# Editing a nanobody against a MepB family protein

The target was a MepB family protein from Leuconostoc mesenteroides, or possibly one domain of it.

Target sequence: MAKKTPTKQGYFVVLWEKDDRGQNKPFDAYNSPELLVVCVIDNQQKGVFIFPKVLLVQQKILSSQQTQGKMAFRVYPDWVVELNKTAQRTQTWQKNYFVDLSTDQVDEDRFKRLLSKSNC

Starting nanobody, numbered sequentially along the chain: QVQLQESGGGLVQAGGSLRLSCTTSGLNFGLSLASWFRQAPGEEREFVGAIIPIFGRIDYADSVKGRFTISRDNAKNTFYLQMNSLKTEDTAVYYCAAGGMRGRVRVSPGFYWGQGTQVTVSS

In silico complex, binder last:
Amino acid sequence: MAKKTPTKQGYFVVLWEKDDRGQNKPFDAYNSPELLVVCVIDNQQKGVFIFPKVLLVQQKILSSQQTQGKMAFRVYPDWVVELNKTAQRTQTWQKNYFVDLSTDQVDEDRFKRLLSKSNC
Amino acid sequence: QVQLQESGGGLVQAGGSLRLSCTTSGLNFGLSLASWFRQAPGEEREFVGAIIPIFGRIDYADSVKGRFTISRDNAKNTFYLQMNSLKTEDTAVYYCAAGGMRGRVRVSPGFYWGQGTQVTVSS
Repeated sequence: MAKKTPTKQGYFVVLWEKDDRGQNKPFDAYNSPELLVVCVIDNQQKGVFIFPKVLLVQQKILSSQQTQGKMAFRVYPDWVVELNKTAQRTQTWQKNYFVDLSTDQVDEDRFKRLLSKSNC
Repeated sequence: QVQLQESGGGLVQAGGSLRLSCTTSGLNFGLSLASWFRQAPGEEREFVGAIIPIFGRIDYADSVKGRFTISRDNAKNTFYLQMNSLKTEDTAVYYCAAGGMRGRVRVSPGFYWGQGTQVTVSS
């Protein structure tokens, strides 16, 4: 579940695990599942991101043979507005993987499609 | 390590019922999105239904709505698929999948799949 911080827009998502020595490390692509699901709840606003593994590798969020992944990243649901340019670029690519569940107006085709495609 | 194990598949006559189980470990069961999928030979994997407990939401594919029910047992860390009024076109390998992130405490995030259980509906 993503966490909102007091001084920054969007929601902070922690993506780390303990290694053999008890130290934190980012998840890597080899051992990660095909989809990563992030739930966001902020009062009446709620939704889910459904990210394909290949996307998170491309965004250098998951570790790969070529790059070290991140310990955390931010997600920007459609309801987060007035973002700076960098955050807007991030929201733009994330938008295709977000399903807003705040109301009865749900993009069910996207929801079902994202959940049903593990290797897309 | 996250593990999912389906059970309860088998052979059943059309019009019959069957209950599938998906036992999980390594997940925050209360925060996990869980879903059932199925795949017939030569077909793409088809969405059957999903439960998102944190939102109080359960969704079903139109082809199974009214016949299939998803439920959960928190004490057993288990999701269920109750299948009633089965049809020959329900014949498939059924997969459970689950994922989500736990609050501030890290358990392997992601959407993990079981190995599948065969359901065969005879006419």

All structures and binding outcomes described here were computed by a structure prediction model, and none was measured experimentally.

## The CDR3 loop

The first design carried R106D and was expected to be a weaker binder than the starting nanobody, which remained the working design. Arg106, in CDR3, had made no steady target contact, yet with aspartate there the binder could not be placed reliably. The edit reversed a charge, but no contact explained the loss.

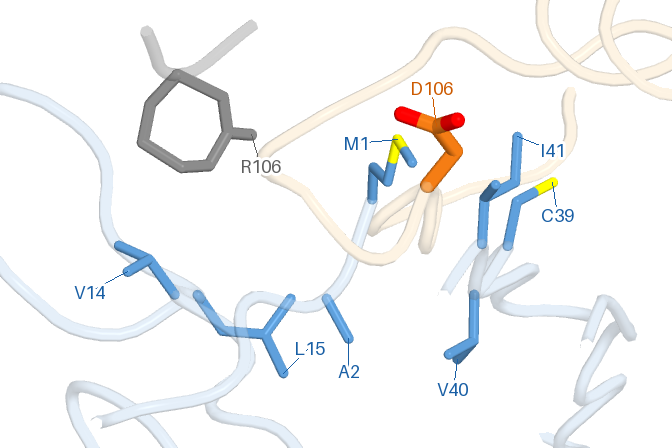
R106D near the target's Val14, Cys39 and Ile41, with the old side chain gray, the new one orange and target residues blue. Only one of the repeated predictions is pictured each time, with dashes for its possible hydrogen bonds; the description keeps to bonds found in a majority of the models.

G103R + G110P was predicted to weaken binding and left the binding mode uncertain. In CDR3, Gly103 had lacked a steady partner, while Gly110 had grazed the target's Pro33, Leu35 and Leu36. Proline restricts the backbone and has no amide hydrogen, which may have been a poor match beside a target strand, although neither edit was tested alone here.

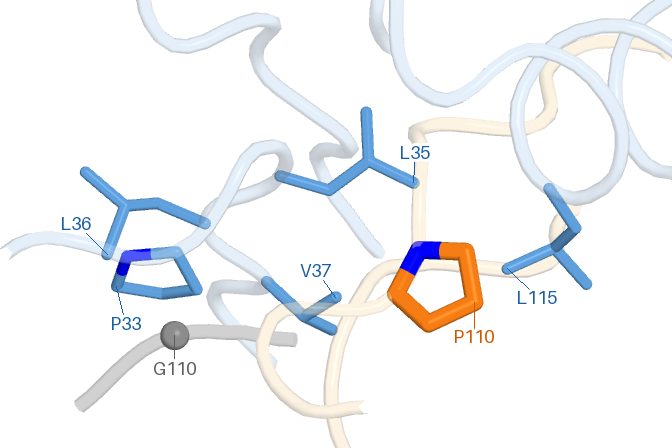
G110P beside the target's Pro33, Leu35 and Leu36.

With M101Y, the modelled interaction stayed about the same, and the edit was not kept. Met101 in CDR3 had rested against the target's Val13, whereas tyrosine only brushed the target's Met1. The binder's Pro109 also lost contact with target Phe27. The aromatic ring thus seemed tolerated without finding a useful niche.

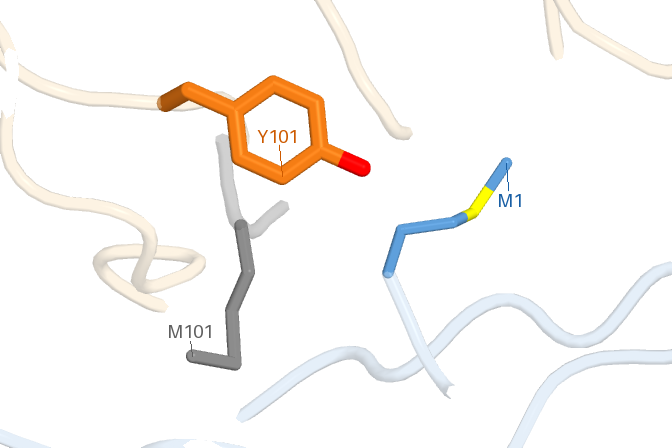
M101Y and the target's Met1.

L33I + R102P + P109L was predicted to diminish binding. Leu33 in CDR1 had touched the target's Leu115; in CDR3, Arg102 had no steady partner and Pro109 sat against the target's Leu15, Phe27 and Leu36. No dependable pose emerged afterwards. Moving a proline within the loop could have altered its shape, but the effects of the three edits could not be separated.

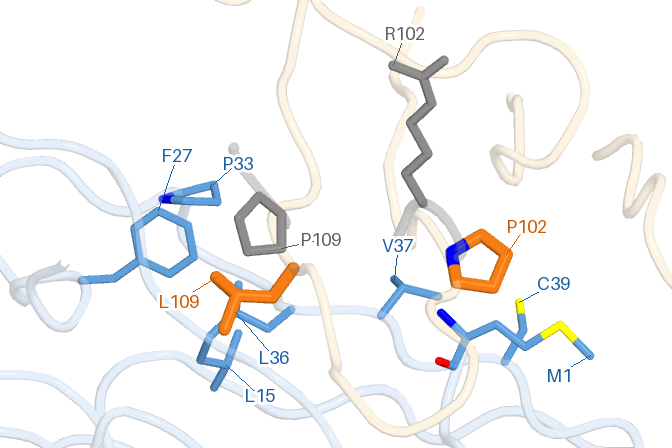
P109L and R102P, with target residues including Leu15, Phe27 and Leu36.

P109Y left predicted binding essentially unchanged and was set aside. The binder shifted, and of the proline's hydrophobic partners on the target, tyrosine kept Phe27 but not Leu15 or Leu36. Proline was apparently not essential at this position, though a large ring offered no advantage.

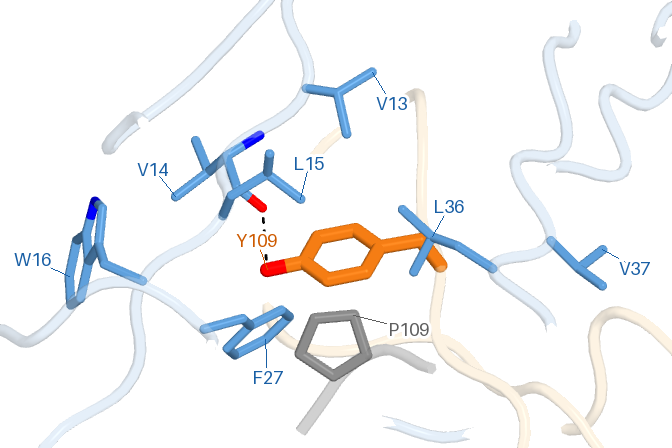
P109Y near the target's Leu15, Phe27 and Leu36.

The modelled interaction got weaker with V107G + G110P, and the binder's position became unclear. Val107 in CDR3 had made no lasting contact, and Gly110 had only skimmed the target around Leu35. This was a second loss involving proline at 110, which cast suspicion on it, although the flexibility added at 107 may also have mattered.

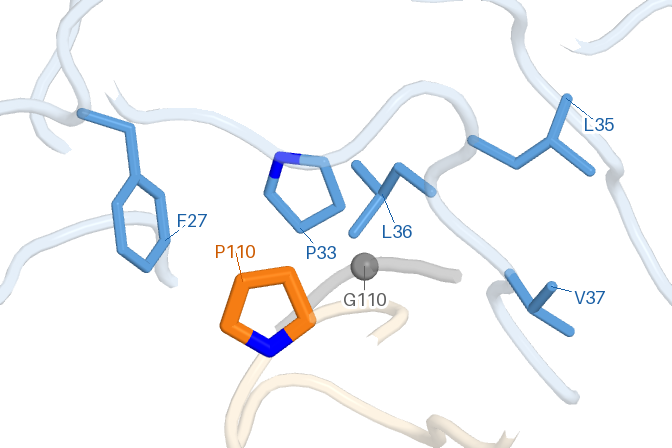
G110P next to the target's Pro33, Leu35, Leu36 and Val37.

## CDR2 and the far end of CDR3

I52W was expected to make a weaker binder. Ile52 in CDR2 had leaned on Phe111, a helical residue of the target, and the tryptophan variant had no reliable placement. Since both side chains are hydrophobic, the bulk or shape of the indole was the likelier problem.

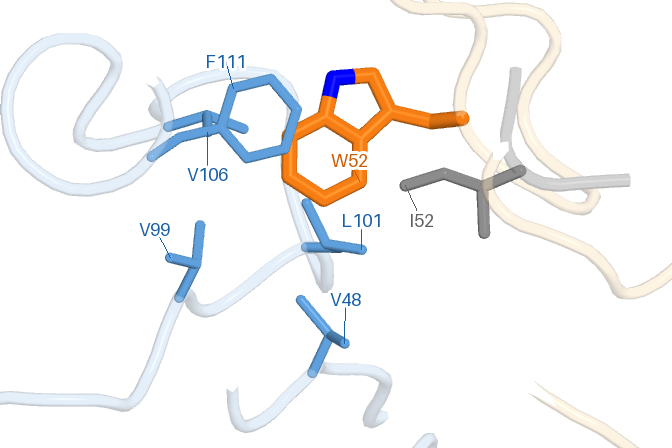
I52W among the target's Val48, Leu101, Val106 and Phe111.

I52D + F111Y was also predicted to diminish binding, with no trustworthy pose. The first edit put a charge where Ile52 had met the target's Phe111. The second added a hydroxyl to the binder's own Phe111, in CDR3, which had formed a backbone hydrogen bond with target Leu35 and nestled against Leu35, Val37 and Leu115. Both brought polarity to nonpolar surfaces, so either could have been responsible.

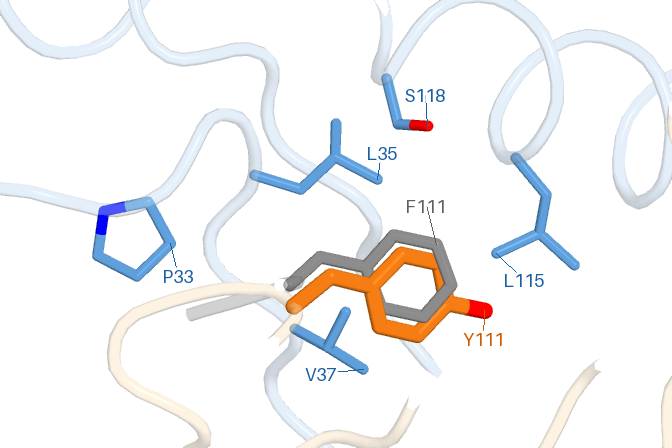
The binder's F111Y near the target's Leu35, Val37 and Leu115.

For I54L + Y112R, the modelled interaction again got weaker. Ile54 in CDR2 had contacted the target's Met1 and Ile41, and Tyr112 in CDR3 had lain against its Pro33. The variant could not be positioned with confidence, leaving open whether the altered branching or the exchange of a ring for a charge was to blame.

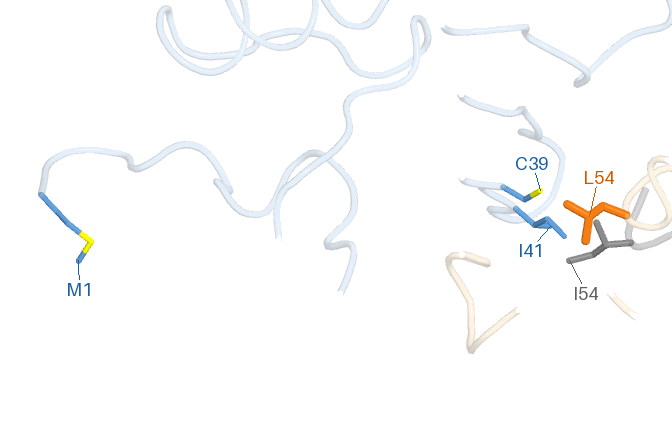
I54L with the target's Met1, Cys39 and Ile41.

## The target's strands and the neighboring hydrophobic surface

R57N + G103Q + S108N was predicted to boost binding greatly, and it became the working design. In CDR2, Asn57 gave up the contact that arginine had made with target Leu101. In CDR3, the previously unengaged position 103 now reached the target's Tyr11 and Val40, paired its backbone with Cys39 and hydrogen-bonded to the backbone of Ile41. Asn108 settled against target Phe27, which serine had only grazed.

New backbone hydrogen bonds also joined binder Met101 to target Cys39, binder Arg104 to target Phe12, and binder Pro109 to target Val37. This suggested that CDR3 had gained by pairing with the target's strands, though no single edit could be credited.

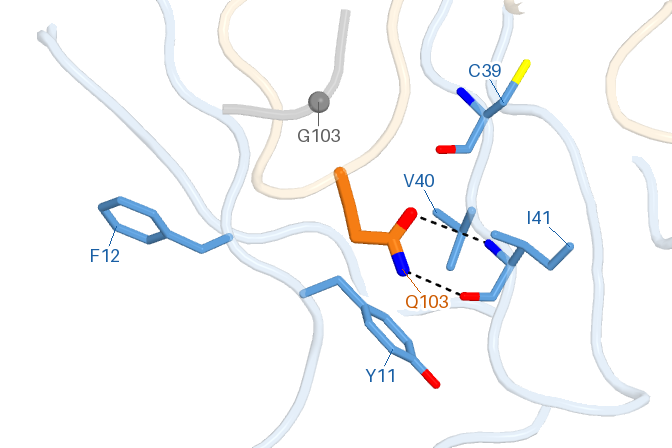
G103Q beside the target's Tyr11, Cys39, Val40 and Ile41.

F55Y + N57S + Y112I was expected to be a much weaker binder than the new working design, and its binding mode was unresolved. Phe55 in CDR2 had lain against the target's Ile41, Lys46 and Leu101, Asn57 had no steady partner, and Tyr112 had covered target Pro33. A hydroxyl in the largely nonpolar site at 55, or the loss of the ring at 112, could have contributed.

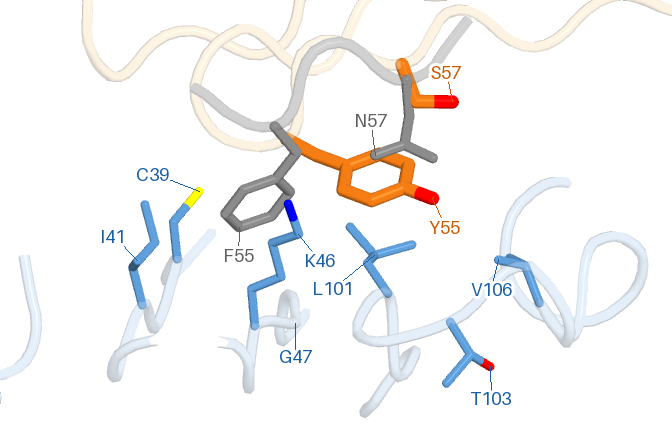
F55Y and N57S, with target residues including Ile41, Lys46 and Leu101.

The modelled interaction got stronger with F55V + P109I, and both edits were carried forward. The binder shifted, and the smaller Val55 kept the target's Leu101 while trading Ile41 and Lys46 for Val106. Ile109 retained target Leu36 and met Val13 and Val38, in place of proline's contacts with Leu15 and Phe27 and its backbone bond to Val37.

The binder's Met101 withdrew from target Val13, Val37 and Val38, while its Phe47, Ile52 and Pro53 gained contacts with target Ser116, Glu108 and Cys39, respectively. Branched aliphatic side chains seemed to suit these valine- and leucine-rich surfaces, but the gain belonged to the pair of edits.

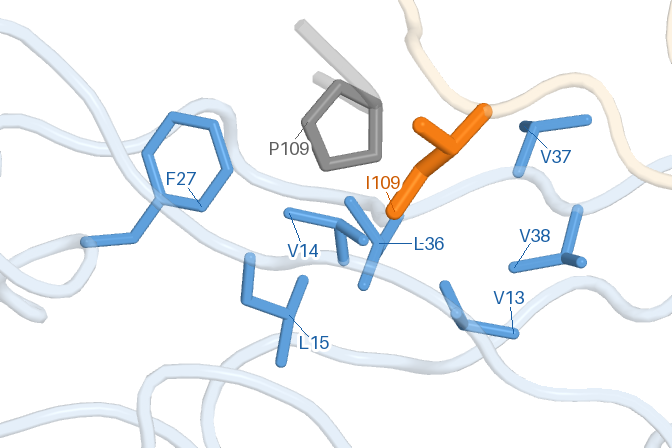
P109I among the target's Val13, Leu36 and Val38.

Q103R was predicted to strengthen binding and entered the working design. After the preceding shift, Gln103 no longer had a steady target contact, and arginine made none either, so the contacts did not explain the gain. Arginine here had earlier accompanied G110P in a loss, which showed how little a combined edit reveals about each of its parts.

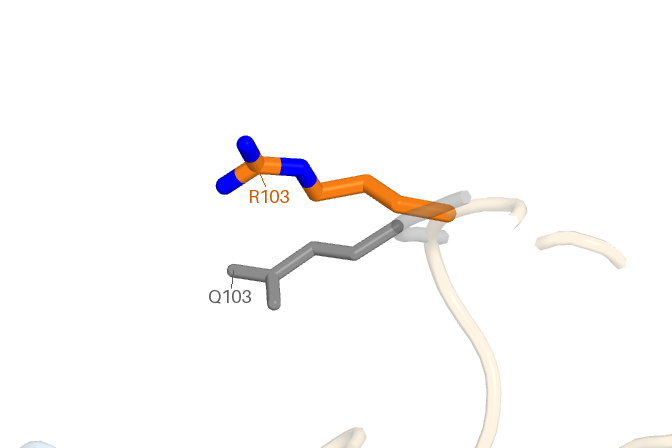
Q103R, with no target residue close enough to be drawn.

I54V + V107G + G110P was predicted to weaken binding sharply, leaving no credible pose. Ile54 had by now been lodged against the target's Ile41, Lys46 and Leu101, Val107 against its Tyr11, and Gly110 had a backbone hydrogen bond with its Val37. The first two edits removed nonpolar bulk, while proline probably disturbed the backbone pairing. Any of these could have been costly.

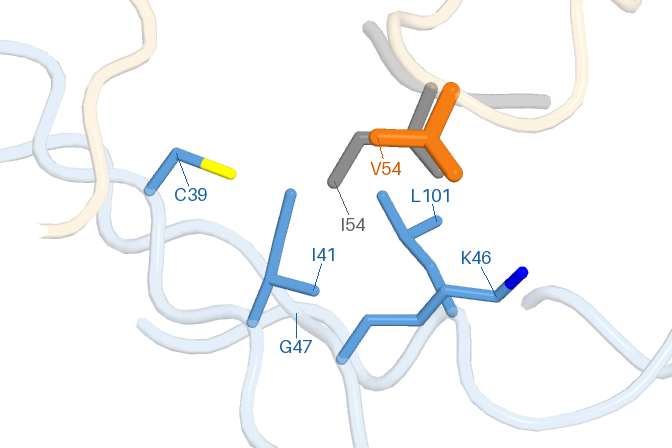
I54V near the target's Ile41, Lys46 and Leu101.

## Around the target's Asp42

With R102I + R106N, the modelled interaction got much weaker. Arg106 had formed a salt bridge with the target's Asp42, a backbone hydrogen bond with Ile41 and a contact with Tyr11. Neutral asparagine kept none of these and touched target Trp16 instead. Ile102 reached target Cys39 and Ile41, where arginine had lacked a steady partner.

The binder also shifted, separating its Leu33 from target Leu115, its Phe47 from target Ser116 and its Ile52 from target Glu108. New contacts with the target's Phe111 and Lys112 apparently did not compensate.

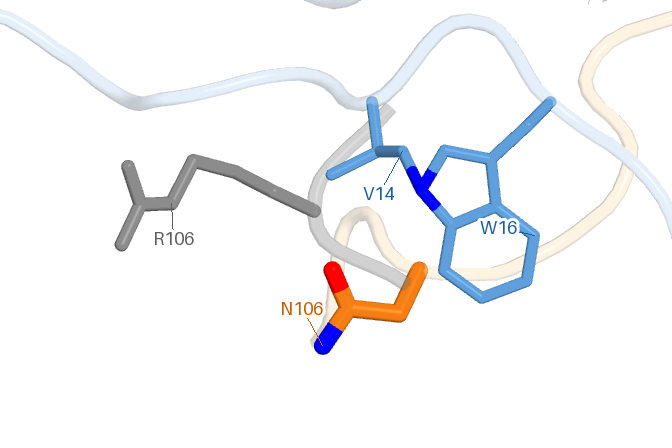
R106N with the target's Val14 and Trp16.

S32A + R106N was expected to be a weaker binder, and it too was discarded. Position 32 in CDR1 had no steady contact with either side chain, while Asn106 again lost all of arginine's partners. The binder's Phe47 gained target Lys112, but its Val55 lost target Val106 and its Met101 lost target Ile41. Two losses sharing R106N pointed to the value of the arginine, although that edit was never tested alone.

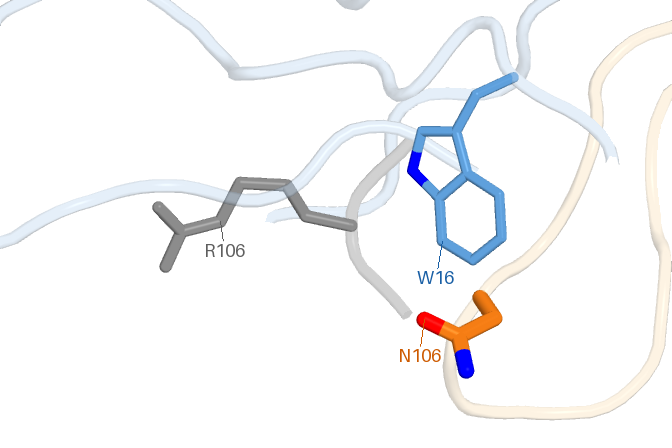
R106N and the target's Trp16.

## What the target favors

The best design overall combined F55V + R57N + G103R + S108N + P109I. It was expected to be a much stronger binder than the starting nanobody, and its interface was predicted with moderate confidence.

Final sequence: QVQLQESGGGLVQAGGSLRLSCTTSGLNFGLSLASWFRQAPGEEREFVGAIIPIVGNIDYADSVKGRFTISRDNAKNTFYLQMNSLKTEDTAVYYCAAGGMRRRVRVNIGFYWGQGTQVTVSS

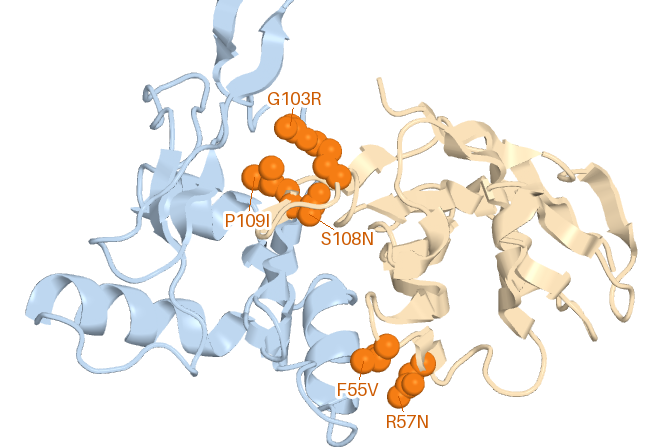
The whole final complex, with the target pale blue, the binder pale orange and side chains that differ from the start as orange spheres.

The predictions favored a CDR3 that ran along a target strand, with backbone hydrogen bonds from binder Arg106, Asn108 and Gly110 to target Ile41, Cys39 and Val37. Arginine at 106 added the salt bridge to target Asp42, and arginine at 103 helped for reasons the contacts did not reveal. Nonpolar side chains flanked this pairing: binder Val107 against target Tyr11, Ile109 against target Val13, Leu36 and Val38, and the binder's Phe111 against target Leu35 and Val37.

Elsewhere, the favored side chains were mostly compact and hydrophobic. Binder Ile52, Pro53, Ile54 and Val55 covered the target surface formed by Ile41, Val48, Leu101, Val106 and Phe111, while binder Leu33 and Phe47 met target Leu115. Binder Asn57 supplied a hydrogen bond to target Glu108.

The predictions argued most directly against tryptophan at binder position 52 and aspartate at 106. Combined edits also cautioned against proline at 110, asparagine at 106 and added polarity at 52, 55 or 111, while tyrosine at 101 or 109 brought no predicted benefit.